Side-chain recognition between a nanobody and a thioesterase domain

The nanobody covered a largely nonpolar surface, formed by helices, strands and loops, on a thioesterase domain-containing protein from Alphaproteobacteria. All structures and outcomes described here were model predictions, and none came from an experiment.

Target sequence: MSDGFDPERFFQLARSVGHGRALGLEYQASGVDWVELALPWRSELVSLPETGIMATGAIVSLVDTCSGTAVWTRLGGFKPIVTLDLRLDYLRPAVAGETVIARCECYKLTRKVAFVRGVAHGGDEARAVAHSVATFMITDPAG

Starting nanobody: EVQLVESGGGLVQAGGSLRLSCVASGIIIGNNMLAWYRQPPGNERDWVATIWLDETFYADSVKGRFTVSRDNAKNTLYLQMNSLEPEDTATYYCWDFNARIWGQGTLVTVSS

Backbone model:
Amino acid sequence: MSDGFDPERFFQLARSVGHGRALGLEYQASGVDWVELALPWRSELVSLPETGIMATGAIVSLVDTCSGTAVWTRLGGFKPIVTLDLRLDYLRPAVAGETVIARCECYKLTRKVAFVRGVAHGGDEARAVAHSVATFMITDPAG
Amino acid sequence: EVQLVESGGGLVQAGGSLRLSCVASGIIIGNNMLAWYRQPPGNERDWVATIWLDETFYADSVKGRFTVSRDNAKNTLYLQMNSLEPEDTATYYCWDFNARIWGQGTLVTVSS
Repeated sequence: MSDGFDPERFFQLARSVGHGRALGLEYQASGVDWVELALPWRSELVSLPETGIMATGAIVSLVDTCSGTAVWTRLGGFKPIVTLDLRLDYLRPAVAGETVIARCECYKLTRKVAFVRGVAHGGDEARAVAHSVATFMITDPAG
Repeated sequence: EVQLVESGGGLVQAGGSLRLSCVASGIIIGNNMLAWYRQPPGNERDWVATIWLDETFYADSVKGRFTVSRDNAKNTLYLQMNSLEPEDTATYYCWDFNARIWGQGTLVTVSS
């Protein structure tokens, strides 16, 4: 019985409800400080029906979720976190039919801040859709 | 006026049990991802347990001894703590990931 933060269990649950069901994010793999998620292409996720290009908001959601769970994976638990900064550099559109895969790595962790870098691609990292950097504050209660 | 209010803390001897409650008002907690944390004296706040949609997650230090649960009819999150050890001494807080609010905490002191 795995306790602590388990990204596979988390995303199986997330797919059954709410935003997880609406987006359809799928767990692919994880390690000690990284998570890989897939966002399958669906017509509901496109920005313009005639092109089939996936909406950037869907890709932002994929990368933000992947980045946050990479922080929890590295922490081994559900510490409260908030996104301080998330920047995506888009290199190309995600085209019709293309499943977008994000791999996000928490590469530095201080007491209060987690740093994450990521890449989104369609199966070939040499043809990345986007690169990302993010920072998260690990929140403490006042007082 | 959204609030979380913890209760049920107190002084207990090692090996004993306590049940903590976290009553929410101003929100309905039913679908929210909820967690318990604890802050030992002079230390950082540590994650204890999370519940979301009937799935539960536990820190290794409490696995097998603590059980998180909720009662949606009472809008309340619970933490059942068994086989308490002096190392469990801490102020316990509940947290709602959706509302992003903390309660004021309830103190648990475990004496040897």

Numbering ran sequentially along each chain, without an antibody scheme. At the outset, the binder's CDR2 loop lay against the target helix bearing Arg9, Phe10, Leu13 and Ala14. CDR1 and CDR3 met target Trp72 and Phe78, while CDR3 and the framework covered target Pro80. Every replacement was made in the binder, on the best design so far.

1. With p.Phe57Glu in CDR2, predicted engagement with the target faded. Phe57 had rested against target Arg9 and Phe78. Glutamate formed a salt bridge with Arg9 and touched target Leu13, but left Phe78, and the binder shifted. The new charge pair apparently did not repay the loss of aromatic packing.

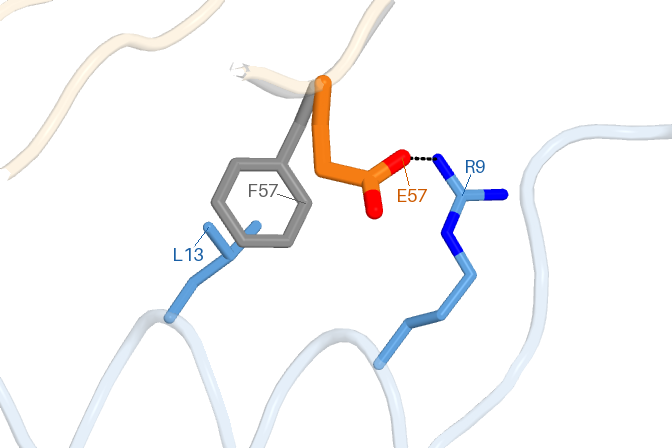
The p.Phe57Glu site near target Arg9 and Leu13, with the old side chain in gray, the new in orange and target residues in blue. In every panel, a dashed line is a polar contact in that particular model; some don't hold up in repeat predictions, and the text doesn't count them.

2. The CDR2 set p.Thr50Val, p.Glu55Tyr, p.Thr56Glu and p.Tyr58Phe was a heavy loser for predicted binding. No reliable placement of the binder emerged. The original residues had supplied, respectively, packing on target Phe78, a salt bridge to target Arg9, and backbone hydrogen bonds to Arg9 and target Gly4. No single replacement could be blamed.

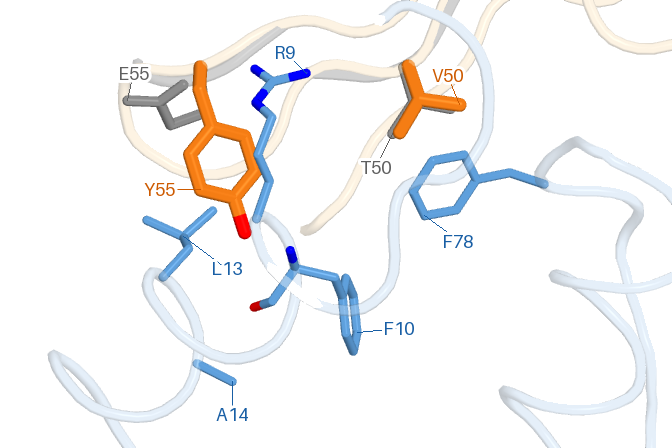
The p.Glu55Tyr and p.Thr50Val replacements, laid onto the earlier pose near target Arg9, Leu13 and Phe78.

3. As far as predicted binding went, p.Phe57Trp in CDR2 with p.Arg100Tyr in CDR3 was beneficial. Tryptophan kept the contacts with target Arg9 and Phe78 and extended to Phe10 and Leu13. Arg100 had lacked a stable partner, whereas tyrosine lay against target Val82. Framework Arg45 also gained a salt bridge to target Asp140. Both rings plausibly covered more nonpolar surface, although their shares could not be separated. Both were carried forward.

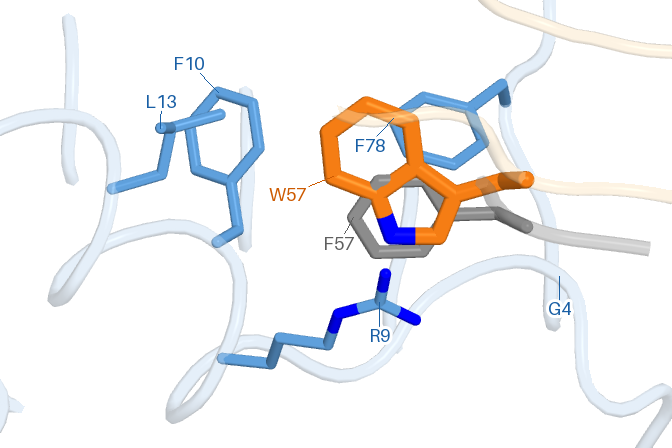
The p.Phe57Trp site among target Arg9, Phe10, Leu13 and Phe78.

4. The next variant combined p.Leu53Met and p.Thr56Glu in CDR2, and its computed affinity was lowered. Methionine met target Leu13 and Val17 as leucine had. Glu56 only grazed target Arg9, losing the backbone hydrogen bond made by Thr56, and binder Trp57 lost Leu13. Since glutamate retains the same backbone groups, this suggested a small rearrangement of the loop.

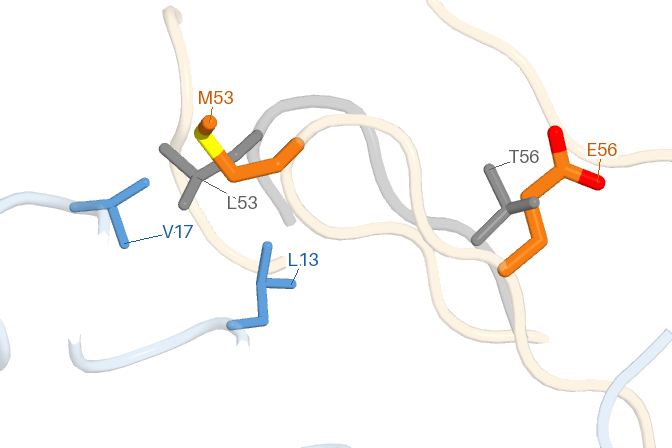
The p.Leu53Met and p.Thr56Glu sites with target Leu13 and Val17.

5. With p.Asn31Asp in CDR1, p.Leu53Gly and p.Glu55Gly in CDR2, and p.Asn98Asp in CDR3, modelled engagement intensified. The glycines gave up close packing on target Leu13 and Val17 and the salt bridge to Arg9. Asp31 merely brushed target Gly18, and Asp98 had no lasting partner. Elsewhere, binder Phe97 gained target Pro80, and binder Tyr100 hydrogen-bonded to the backbone of target Thr83. A less bulky, more flexible CDR2 may have let CDR3 settle closer. All four replacements were kept.

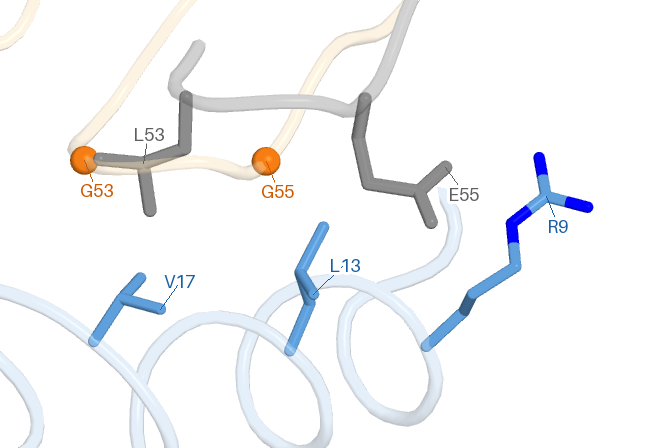
The p.Glu55Gly and p.Leu53Gly sites beside target Arg9, Leu13 and Val17.

6. The combination of p.Asp31Ser in CDR1, p.Trp52Leu and p.Gly55Glu in CDR2, and p.Tyr100His in CDR3 was about neutral for predicted binding. Leucine kept tryptophan's contacts with target Phe10 and Ala14, exchanging His19 and Gly20 for Val17. Glu55 touched target Leu13 without recovering its salt bridge, and Ser31 stayed peripheral. Histidine retained target Val82 but not the bond to Thr83. Gains and losses may have cancelled, and the variant was not adopted.

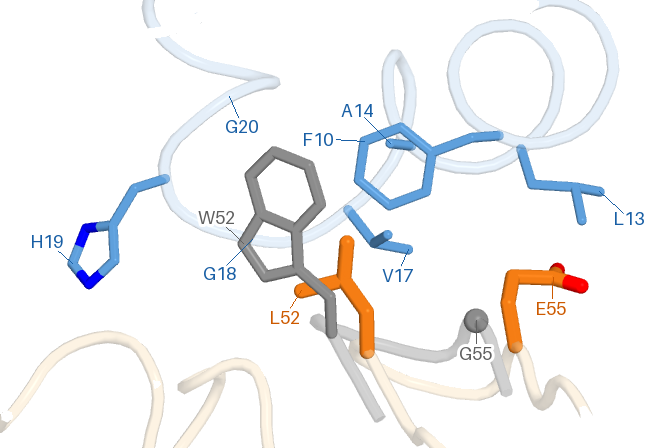
The p.Trp52Leu and p.Gly55Glu sites near target Phe10, Leu13, Ala14 and Val17.

7. For expected binding, p.Tyr58His in CDR2 with p.Phe97Leu in CDR3 was severely detrimental. The complex could no longer be modelled with confidence. Tyr58 had only skimmed target Asp3, whereas Phe97 had bridged target Trp72 and Pro80. Loss of that flat ring was the likelier cause, though it was not tested alone.

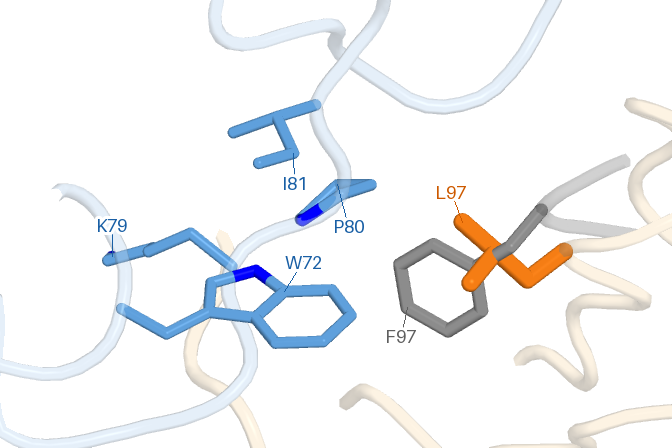
The p.Phe97Leu site with target Trp72, Lys79, Pro80 and Ile81.

8. Next came p.Tyr58Phe in CDR2 and p.Asp98Tyr in CDR3, which lowered the predicted affinity. Either ring at position 58 made only glancing contact with target Asp3, and neither residue at 98 held the target. The contacts did not explain the decline.

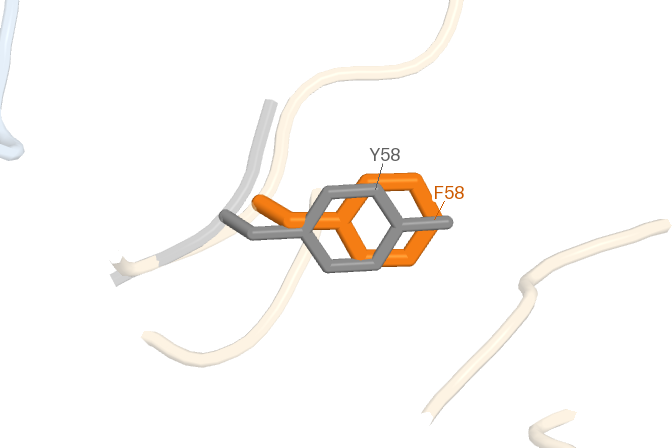
The p.Tyr58Phe site, with no target residue near enough to be drawn.

9. With p.Trp52Leu, p.Trp57Leu and p.Ala59His in CDR2 and p.Phe97Lys in CDR3, computed engagement faded sharply. Both leucines still lay on the target helix, and His59 lost alanine's faint contact with target Asp3. Lys97 kept target Trp72 but not Pro80, and binder Arg45 lost its salt bridge. Leu52 had appeared in a neutral variant, so suspicion fell more on the smaller side chain at 57 and the charge introduced at the nonpolar site of 97.

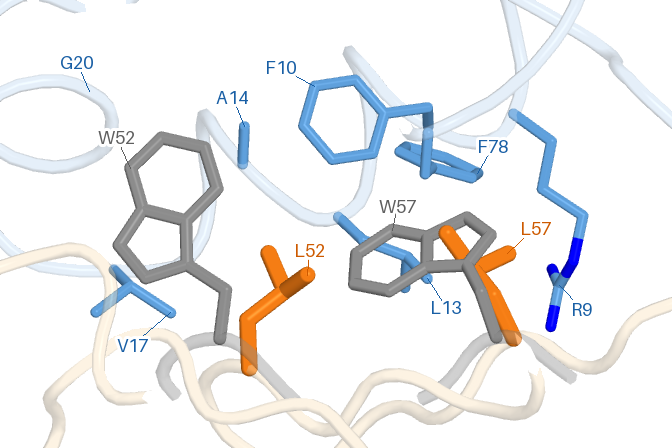
The p.Trp52Leu and p.Trp57Leu sites against target Phe10, Leu13, Ala14 and Phe78.

10. On its own, p.Trp52Asn in CDR2 was a heavy loser for modelled binding. It left the binder without a dependable pose. Tryptophan had covered target Phe10, Ala14, His19 and Gly20. A polar amide was probably ill suited to this mostly nonpolar patch, where it would shed water with little compensation.

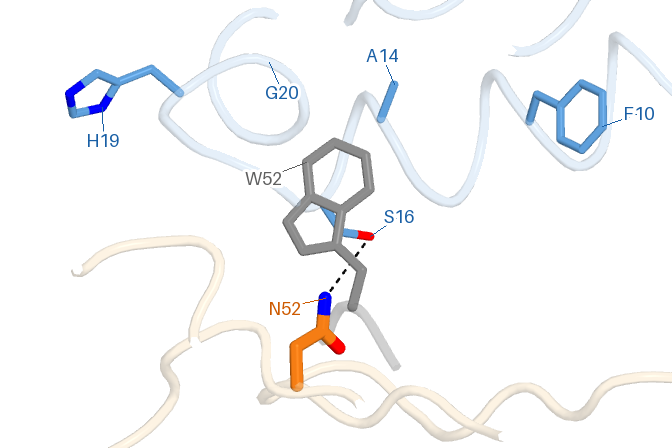
The p.Trp52Asn site near target Phe10, Ala14, His19 and Gly20.

11. As far as predicted binding went, p.Trp95Met in CDR3 was strongly detrimental. The indole had spanned target Pro80, Val82 and Thr139, and methionine held none of them steadily. Binder Arg45 lost its salt bridge, and binder Tyr100 its bond to target Thr83. Nonpolar character alone was evidently insufficient, and the broad, rigid ring seemed to support neighbouring contacts as well.

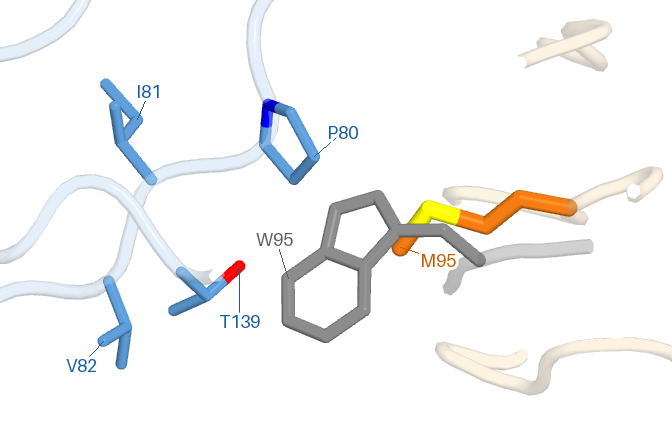
The p.Trp95Met site with target Pro80, Val82 and Thr139.

12. Another variant paired p.Asp31Ser and p.Asn32Arg in CDR1, and its expected affinity was greatly lowered. Position 31 exchanged a marginal contact with target Gly18 for one with Arg21, position 32 remained without a stable partner, and binder Phe97 lost target Pro80. Ser31 had been tolerated in variant 6, which cast suspicion on the bulky, charged arginine, but the contacts hardly explained so large an effect.

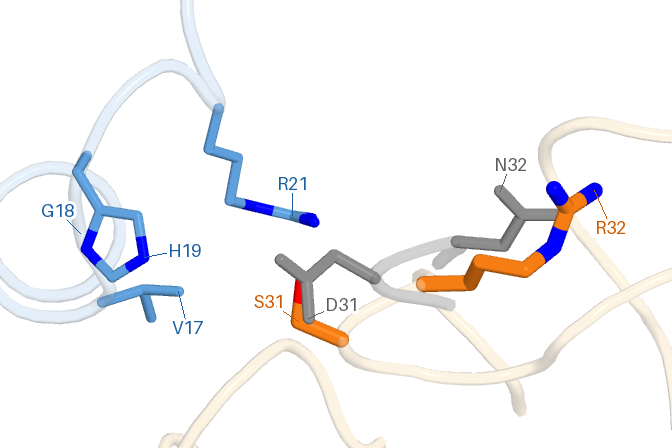
The p.Asp31Ser and p.Asn32Arg sites near target Val17, Gly18, His19 and Arg21.

13. With p.Thr50Tyr in CDR2, predicted engagement fell steeply. No trustworthy arrangement of the complex was found. The small threonine had sat directly against target Phe78, already flanked by binder Met33 and Trp57, so there was probably no room for another ring.

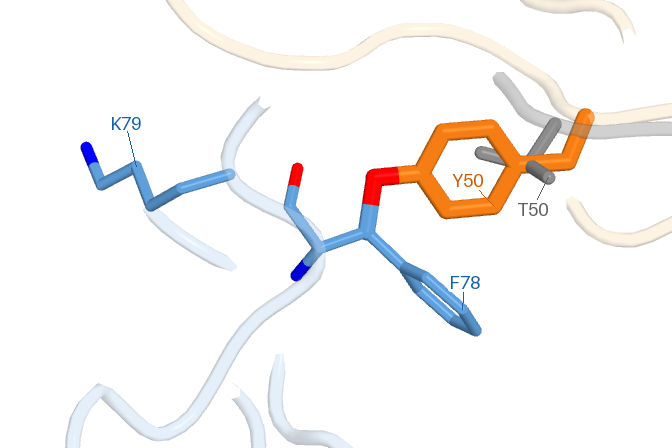
The p.Thr50Tyr site beside target Phe78 and Lys79.

14. The CDR3 pair p.Phe97Glu and p.Tyr100Val lost heavily in computed binding. Glu97 relinquished target Trp72 and Pro80, Val100 relinquished target Val82 and Thr83, and the binder moved. A carboxylate was presumably a poor match for the first patch, and valine too short to reach the second.

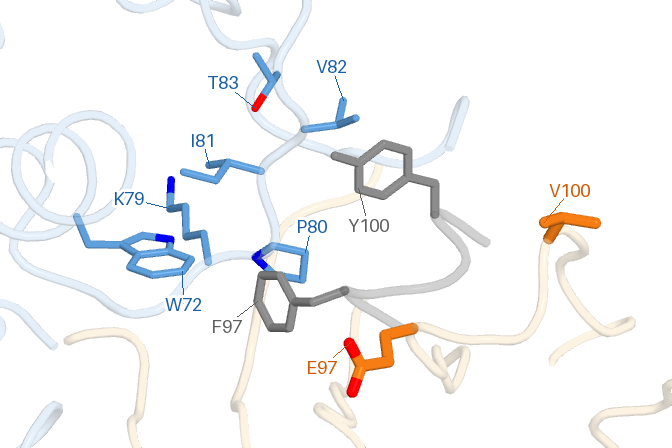
The p.Phe97Glu and p.Tyr100Val sites with target Trp72, Pro80, Val82 and Thr83.

15. For modelled binding, p.Met33Lys in CDR1, p.Gly53Asp and p.Asp54Ser in CDR2, and p.Phe97Leu in CDR3 were together very detrimental. The binder's position became uncertain. Met33 had nestled among target Phe10, Trp72 and Phe78, an unpromising place to bury a charge, while positions 53 and 54 had bordered target Val17. Removal of the Phe97 ring offered another possible cause.

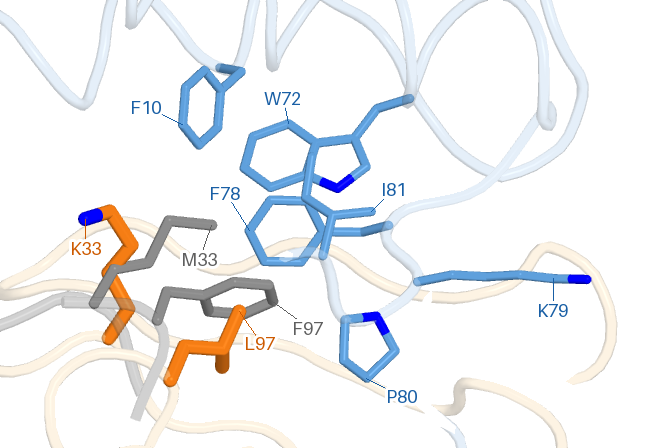
The p.Met33Lys and p.Phe97Leu sites among target Phe10, Trp72, Phe78 and Pro80.

16. A further variant carried p.Thr56Ser and p.Tyr58Phe in CDR2 with p.Phe97Thr and p.Asp98Ala in CDR3. Its predicted affinity was much lower. Thr97 lost target Trp72 and scarcely reached Pro80, and the other three new residues held no lasting contacts. The binder shifted, breaking the hydrogen bond from framework Tyr37 to the backbone of target Phe78. Threonine was probably too small to replace the ring, though the effect was not isolated.

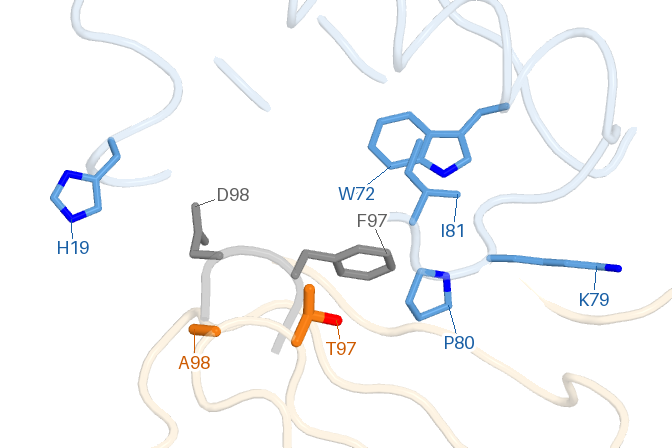
The p.Phe97Thr and p.Asp98Ala sites near target Trp72, Lys79 and Pro80.

17. With p.Trp52Val in CDR2, predicted engagement intensified, and the replacement was kept. Valine retained only target Ala14, giving up Phe10, His19 and Gly20, so added contact could not explain the gain. Taken with the tolerance of leucine in variant 6 and the poor result with asparagine, this suggested that the site needed nonpolar character more than bulk.

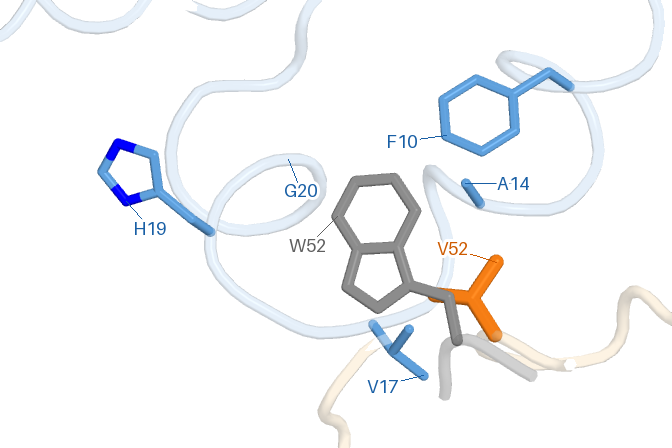
The p.Trp52Val site near target Phe10, Ala14 and Val17.

Variant 17 was the best design overall, with a confidently modelled interface and far better predicted binding than the start. It carried p.Asn31Asp, p.Trp52Val, p.Leu53Gly, p.Glu55Gly, p.Phe57Trp, p.Asn98Asp and p.Arg100Tyr.

Final nanobody: EVQLVESGGGLVQAGGSLRLSCVASGIIIGDNMLAWYRQPPGNERDWVATIVGDGTWYADSVKGRFTVSRDNAKNTLYLQMNSLEPEDTATYYCWDFDAYIWGQGTLVTVSS

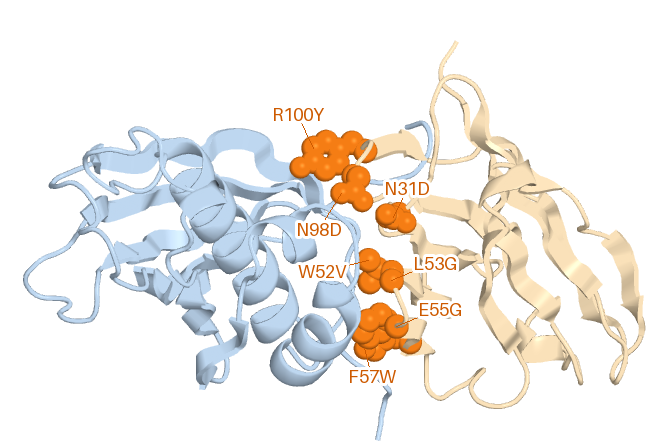
The whole final complex, with the target in pale blue, the binder in pale orange and side chains that differ from the start as orange spheres.

The predictions favored a binder that covered two adjoining nonpolar patches. At the first, around target Phe10, Leu13, Ala14, Trp72 and Phe78, they favored tryptophan at binder position 57, methionine at 33, a small threonine at 50 and a compact nonpolar residue at 52. Glycines at 53 and 55 suited the adjacent loop, although they were only introduced in a group. At the second, around target Pro80 and Val82, they favored rings at binder positions 95, 97 and 100: tryptophan, phenylalanine and a tyrosine able to hydrogen-bond to target Thr83. Framework Tyr37, Arg45 and Trp102, never varied, added polar links to the backbone of target Phe78 and to Thr139 and Asp140.

The predictions disfavored a large ring at binder position 50, a polar amide at 52, a flexible methionine at 95 and an aromatic contact traded for a salt bridge at 57. Every variant lacking Phe97 also fared far worse, though always in the company of other replacements. Across this surface, the fit of nonpolar side chains appeared to matter more than their sheer size or an added charge pair.